The most distinctive residue of this site was a proline, the second of two in a row on a loop between two strands of the bacterial HTH-type transcriptional activator HxlR. The loop and strands offered a largely nonpolar surface, while the neighbouring helices added a phenylalanine, another proline and several polar or charged side chains.

The target sequence was: MSGKLPECGVARFLVLLEGPWATLVVRELLHGTLRFSQLREALPGISPHTLTSRLRRFEAFGIVTRAVYAEVPPRVEYTLTPVGERLRPVLEAMAVWASSVPQLAPASAI

The starting design, an 89-residue minibinder, was: MSIERQKQMLEALRAVLDRRIKAGAFGGDPAAETDHYIGYMAVSDLIRKLEEGKTPDEVIDRDFAQAANFMRKVLGEDFEEIARRYMNQ

Predicted structure:
């Protein structure tokens, strides 16, 4: 925790989930435990630096846990905590809302 | 190798990884970049196990050997310099 939290709940949410990648990482982890490399593959264009930064922040806020298994190469896995799992309805609401905006709807939507 | 020397070697390896990560020193290879981050997390986890003192010695020795093997591939000559210092090589 690097300072005072915003008084606005939406602003507090953004402390954790701002930027182009944060919610997409959570979206992938809602499907279950994933390896660091699987997260990279699922999110084309994300750098290892950005992914690590997001995951470290999620760990610090208690929404993911990390497990390391001694293999060659080492297997590093991330799992949502129960608190992290509570983001599911939040992300679902975001997707529903986005579908209601014509310029954001999938091209095949009529 | 004693637990103290294992930890000292792992800390030295982690310091090299941290320096390379901060400098972006991966030779333009995304796979090498990924391996440095994976190595950093694996080394850090093993240091934590050593500090906790709750992991059996035979598990520590196995995990140390596997981490060292991976770090030799990732760090090349930097690994060899560290190994000479801590493994009497």
């Amino acid at each position: 925790m690097s300072g005072k939290l915003p008084e606005c709940g939406v602003a507090r949410f953004l402390v954790l989930l701002e930027g182009p990648w944060a919610t997409l990482v959570v979206r992938e982890l809602l499907h279950g435990t994933l390896r660091f490399s699987q997260l990279r593959e699922a999110l084309p264009g994300i750098s290892p630096h950005t992914l690590t930064s997001r995951l470290r922040r999620f760990e610090a806020f208690g929404i993911v846990t990390r497990a390391v298994y001694a293999e060659v190469p080492p297997r590093v896995e991330y799992t949502l905590t129960p608190v992290g799992e509570r983001l599911r309805p939040v992300l679902e609401a975001m997707a529903v809302w986005a579908s209601s905006v014509p310029q954001l709807a999938p091209a095949s939507a009529i | 190798m004693s637990i103290e020397r294992q930890k000292q070697m792992l800390e030295a390896l982690r310091a090299v990884l941290d320096r390379r990560i901060k400098a972006g020193a991966f030779g333009g290879d995304p796979a090498a970049e990924t391996d440095h981050y994976i190595g950093y997390m694996a080394v850090s986890d093993l240091i934590r196990k050593l500090e906790e003192g709750k992991t059996p010695d035979e598990v520590i020795d196995r995990d140390f050997a596997q981490a060292a093997n991976f770090m030799r591939k990732v760090l090349g000559e930097d690994f060899e310099e560290i190994a000479r210092r801590y493994m009497n090589q």

All structures and effects on binding described here were computed, not measured.

In the starting model, the binder's second helix lay across the site. Its Glu33, Thr34 and Tyr37 met the target's helical residues Phe36, Arg40, Pro48, His49 and Thr52. Further along, binder Ile38 and Ala42 rested on that loop proline, Pro74, while binder Met41 reached target Phe36, Arg66 and Val76, and binder Asp45 lay against target Val68. From the binder's third helix, Asp63, Gln66 and Phe70 followed the target loop from Ala70 to Pro74. Each candidate below carried one swap in the binder and was compared with the best design so far.

## Candidate 1: Pro30Asp

Pro30Asp came out ahead of the starting design in the prediction. The proline, near the beginning of the second helix, had only grazed target Arg40. The aspartate formed a salt bridge with that arginine and lay against both it and target Pro48, and binder Ile38 gained contacts with target Phe36 and Val76. A polar side chain able to engage the arginine probably suited this spot better than a proline ring, which has no such group to offer. The swap was carried forward.

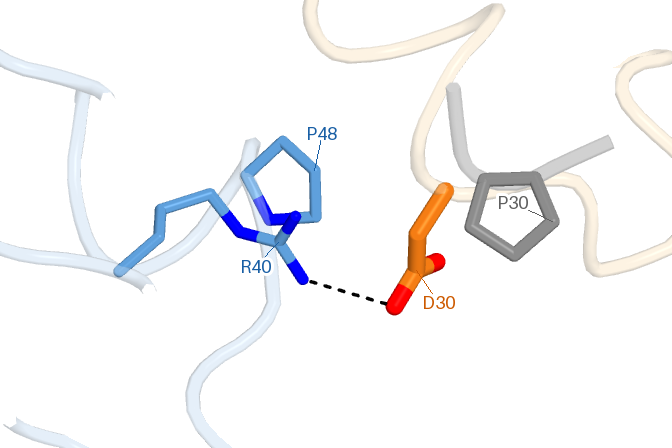
Pro30Asp is shown with the old side chain in gray, the new one in orange, and target Arg40 and Pro48 in blue. In every panel, a dashed line is a polar contact in that particular model; the discussion ignores those that don't recur across predictions.

## Candidate 2: Asn69Ala

Asn69Ala scored above the best design so far and was kept. In the third helix, the asparagine had rested against target Val72, whereas the smaller alanine hardly reached it, so the gain came with less contact. Removing a polar amide from beside a nonpolar valine may have helped, as may alanine's strong preference for helices.

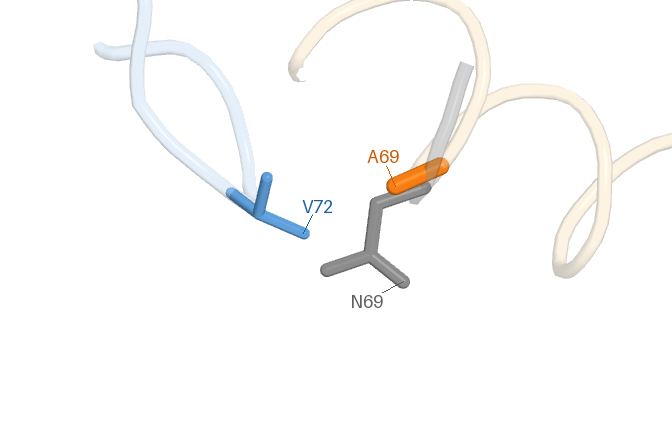
Asn69Ala is shown beside target Val72.

## Candidate 3: Gln66Leu

Gln66Leu was predicted to be advantageous. By this stage the glutamine, also in the third helix, touched target Ala70 and Val72, and the leucine had the same partners. The likely difference was chemical: both target side chains are hydrocarbons, and leucine could cover them without taking a polar group out of water. Leu66 joined Asp30 and Ala69 in the best design so far.

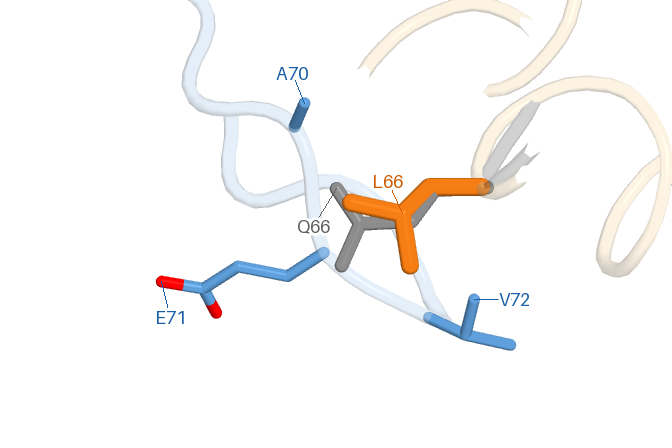
Gln66Leu is shown with target Ala70, Glu71 and Val72.

## Candidate 4: Asp45Leu

Asp45Leu came out far behind in the prediction, and the aspartate stayed. Both side chains reached from the second helix to Val68 on a target strand. Leucine might have seemed the more natural partner for a valine, and the contacts did not explain the loss. A nonpolar neighbour alone was a poor guide to what this position needed.

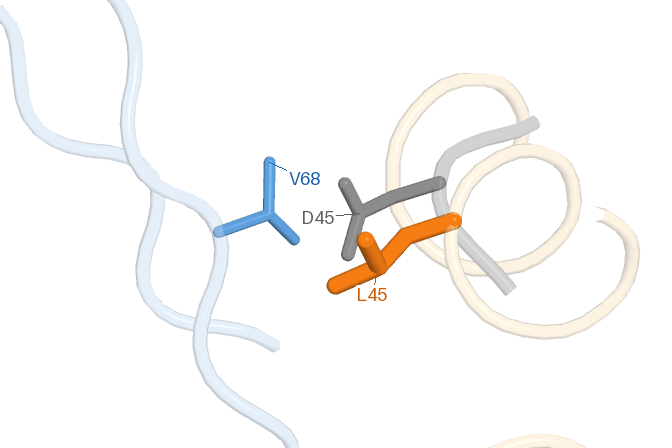
Asp45Leu is shown next to target Val68.

## Candidate 5: Phe70Tyr

Phe70Tyr scored about level with the best design so far. From the third helix, either ring lay against target Val72, Pro73 and Pro74. Aromatic faces often stack well on proline rings, and tyrosine presumably preserved that fit while its hydroxyl added little. Phe70 was retained.

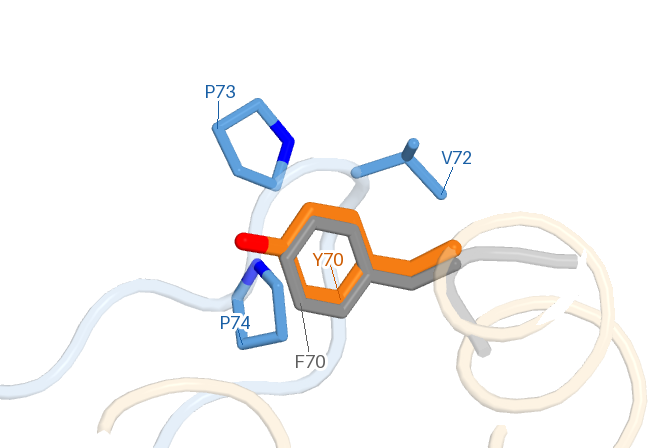
Phe70Tyr is shown with target Val72, Pro73 and Pro74.

## Candidate 6: Leu66Glu

Leu66Glu was predicted to be severely damaging. The leucine had covered target Ala70 and Val72. The glutamate gave up Ala70, lay against target Glu71 and Val72, and made a hydrogen bond to the Glu71 backbone. That bond apparently could not repay the cost of putting a charge on a nonpolar patch, close to another acidic residue. Leucine remained in place.

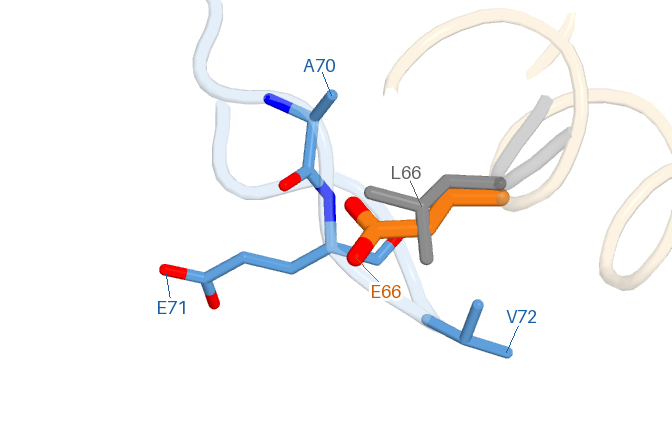
Leu66Glu is shown alongside target Ala70, Glu71 and Val72.

## Candidate 7: Ile38Tyr

With Ile38Tyr, the candidate scored below the best design so far and was set aside. This second-helix position sat where target Phe36, Pro74 and Val76 came together, and the tyrosine touched the same residues as the isoleucine. The contacts therefore gave no direct reason, although a long ring with a polar tip may have fitted this nonpolar junction less well than a compact aliphatic side chain.

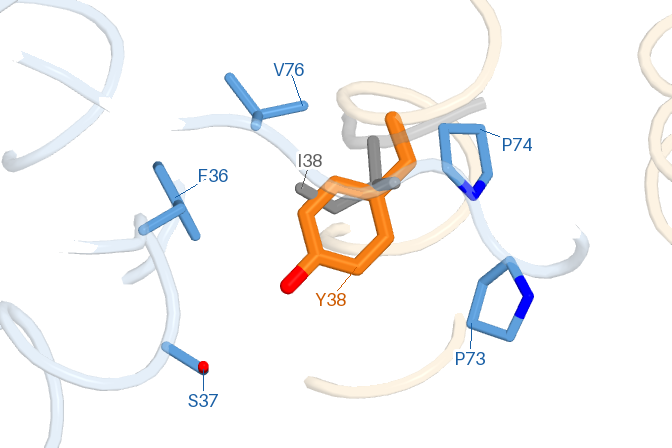
Ile38Tyr is shown among target Phe36, Ser37, Pro73, Pro74 and Val76.

## Candidate 8: Asp63Leu

Asp63Leu fell far behind in the prediction and was not kept. Like the aspartate, the leucine reached from the third helix to target Ala70, but elsewhere binder Ile38 lost its contact with target Val76. This suggested a small shift in how the binder sat, though it hardly accounted for so large a drop.

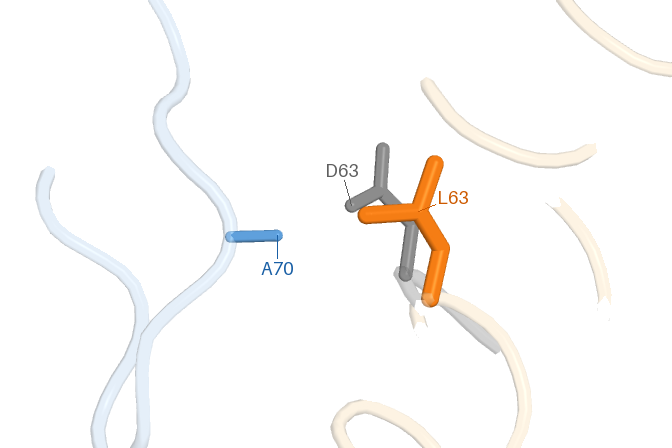
Asp63Leu is shown beside target Ala70.

## Candidate 9: Glu33Asp

Glu33Asp was predicted to be damaging. The shorter acid still touched target Pro48, but its neighbours in the second helix changed partners. Binder Tyr37 lost its hydrogen bond to target His49 and picked up target Phe36, binder Asp30 parted from Pro48, and binder Ile38 from target Val76. Since the charge was unchanged, glutamate's extra reach or greater helix preference may have helped to hold this stretch in position. Glu33 stayed.

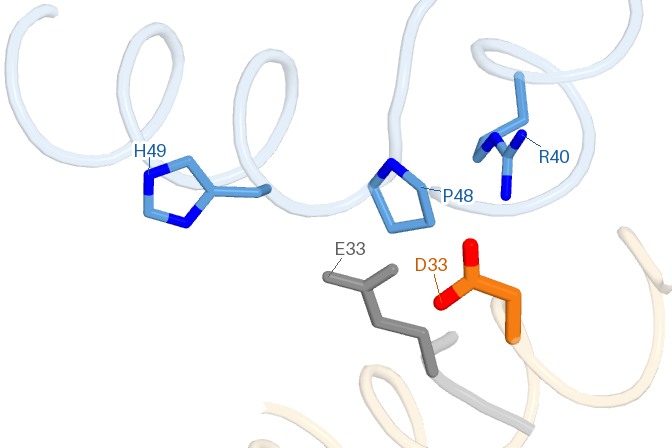
Glu33Asp is shown with target Arg40, Pro48 and His49.

## Candidate 10: Asp63Met

Asp63Met scored below the best design so far, so the aspartate was again retained. Methionine kept the contact with target Ala70, leaving no visible cause for the loss. With leucine and methionine both behind, one reasonable inference was that this position preferred a short or charged side chain to a larger nonpolar one.

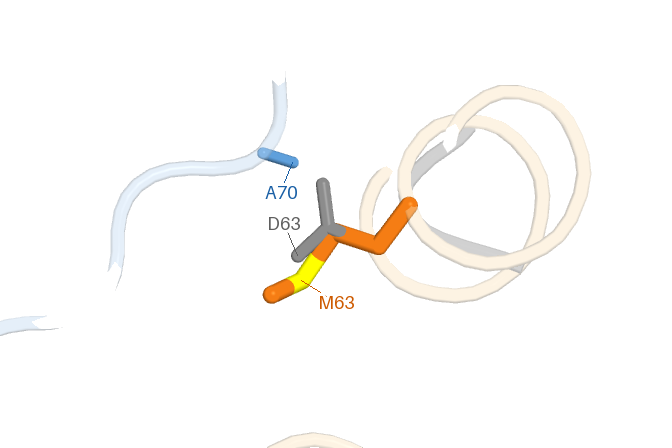
Asp63Met is shown next to target Ala70.

## Candidate 11: Asp30Gln

Asp30Gln was predicted to be tolerated, with no clear gain or loss. The glutamine still lay against target Arg40 and Pro48, but a hydrogen bond to the arginine replaced the salt bridge, and binder Ile38 lost touch with target Val76. Read together with Pro30Asp, this suggested that position 30 did not need a negative charge. A polar partner for the arginine, or simply the absence of proline, may have been enough. The design kept Asp30.

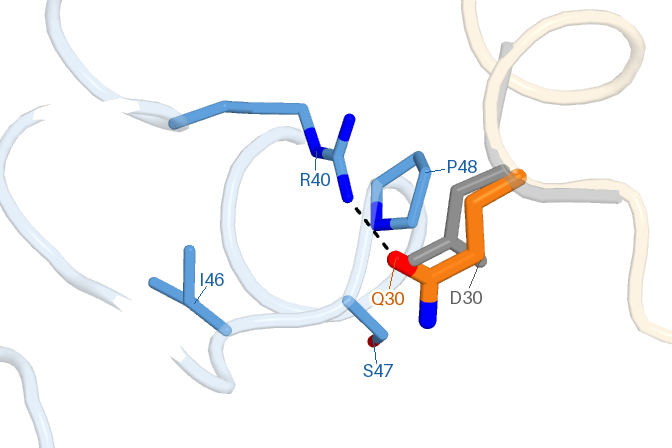
Asp30Gln is shown with target Arg40, Ile46, Ser47 and Pro48.

## Candidate 12: Ala31Asp

Ala31Asp came out ahead in the prediction. The alanine, early in the second helix, had made no consistent contact with the target, whereas the aspartate formed a salt bridge with target Arg40. Binder Asp30 gave up its own salt bridge, and binder Thr34 settled against the arginine. The charge pairing had thus moved along by one residue, perhaps to a position with better geometry for it. Asp31 was carried forward.

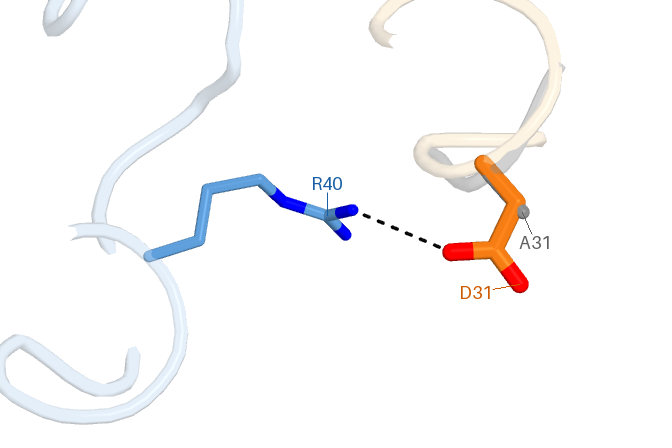
Ala31Asp is shown beside target Arg40.

## Candidate 13: Tyr37Ile

Tyr37Ile left the prediction essentially unchanged. From the second helix, the tyrosine had touched target Pro48, His49 and Thr52, with a hydrogen bond to the histidine. The isoleucine lost His49, kept the others and reached target Phe36. The new nonpolar contact may have offset the lost bond, or that bond may have been worth little. Tyr37 stayed in the design.

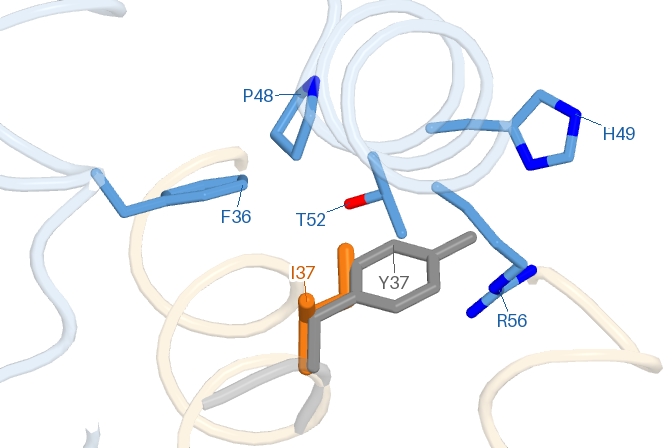
Tyr37Ile is shown among target Phe36, Pro48, His49, Thr52 and Arg56.

## Candidate 14: Leu50Ile

Leu50Ile scored on a par with the best design so far and was not adopted. Neither side chain at this second-helix position was in steady contact with the target. A neutral result was consistent with exchanging similar nonpolar residues away from the interface.

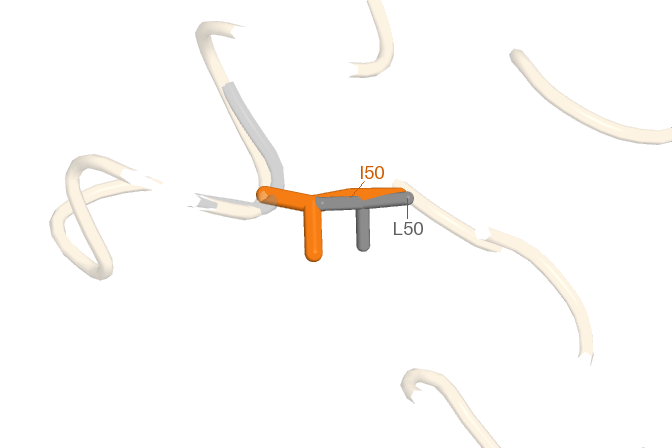
Leu50Ile is shown with no target residue near enough to be drawn.

## Candidate 15: Phe70Ile

Phe70Ile scored far below the best design so far. The phenylalanine had spanned target Val72, Pro73 and Pro74, but with isoleucine the binder could not be placed reliably, so no new contacts could be described. Because tyrosine had been tolerated here, the loop seemed to call for a broad aromatic face, which a branched hydrocarbon could not supply. Phe70 was kept.

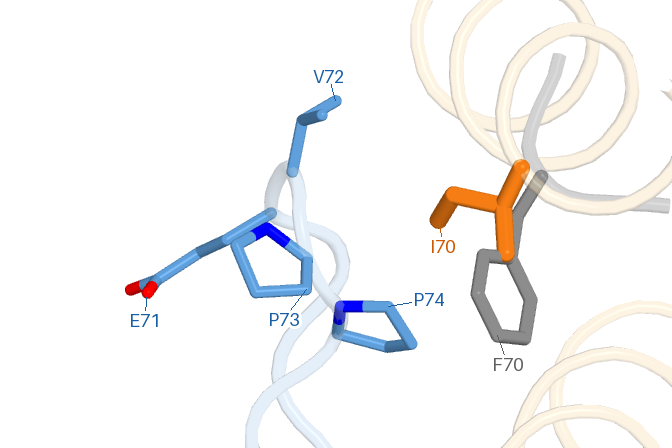
Phe70Ile is shown with target Glu71, Val72, Pro73 and Pro74.

## Candidate 16: Leu66Glu

Leu66Glu, this time in the design carrying Asp31, came out behind in the prediction. The glutamate kept the leucine's contacts with target Ala70 and Val72 and again made a hydrogen bond to the backbone of target Glu71. The loss was less severe than before but pointed the same way: a charged side chain appeared to suit this nonpolar patch poorly, even with an added hydrogen bond. Leu66 remained.

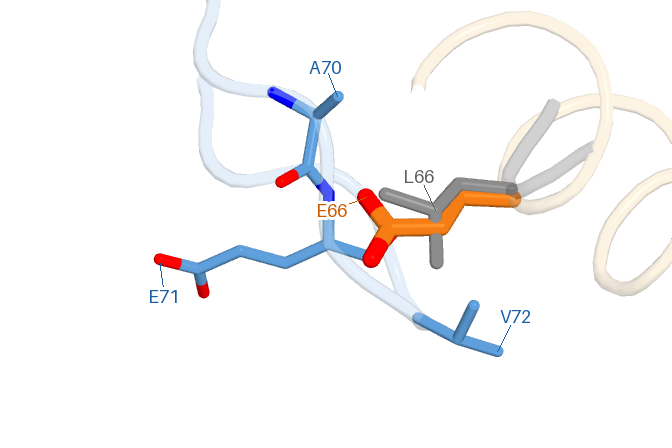
Leu66Glu is shown near target Ala70, Glu71 and Val72.

## The best design and what the site favored

The best design overall carried Pro30Asp + Ala31Asp + Gln66Leu + Asn69Ala. It came out far ahead of the start in the prediction, and its interface was modelled with confidence.

Its sequence was: MSIERQKQMLEALRAVLDRRIKAGAFGGDDDAETDHYIGYMAVSDLIRKLEEGKTPDEVIDRDFALAAAFMRKVLGEDFEEIARRYMNQ

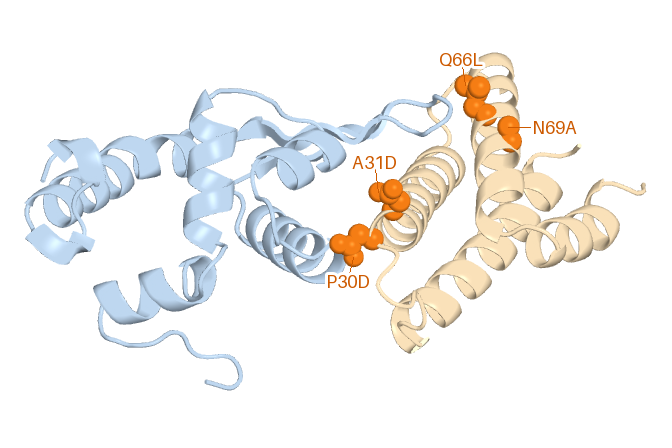
The whole final complex is shown with the target in pale blue, the binder in pale orange, and the side chains that differ from the start as orange spheres.

Along the target's loop, the predictions favored nonpolar side chains of particular shapes. These were an aromatic ring, phenylalanine or tyrosine, at binder position 70 against target Val72, Pro73 and Pro74, and a leucine at 66 over target Ala70 and Val72, with a small alanine nearby at 69. At binder position 38, isoleucine was preferred to tyrosine between target Phe36, Pro74 and Val76. Binder Thr34, Met41 and Ala42 also formed part of the interface, but were never varied.

On the target's helical side, the predictions favored an aspartate at binder position 31 to pair with target Arg40, a polar residue in place of proline at 30, and the longer acid, glutamate, at 33 beside target Pro48. Binder position 37 accepted either tyrosine or isoleucine.

The predictions argued against glutamate at binder position 66, against trading the ring at 70 for isoleucine, and against larger nonpolar replacements for binder Asp45 and Asp63, even though both aspartates lay beside nonpolar target residues.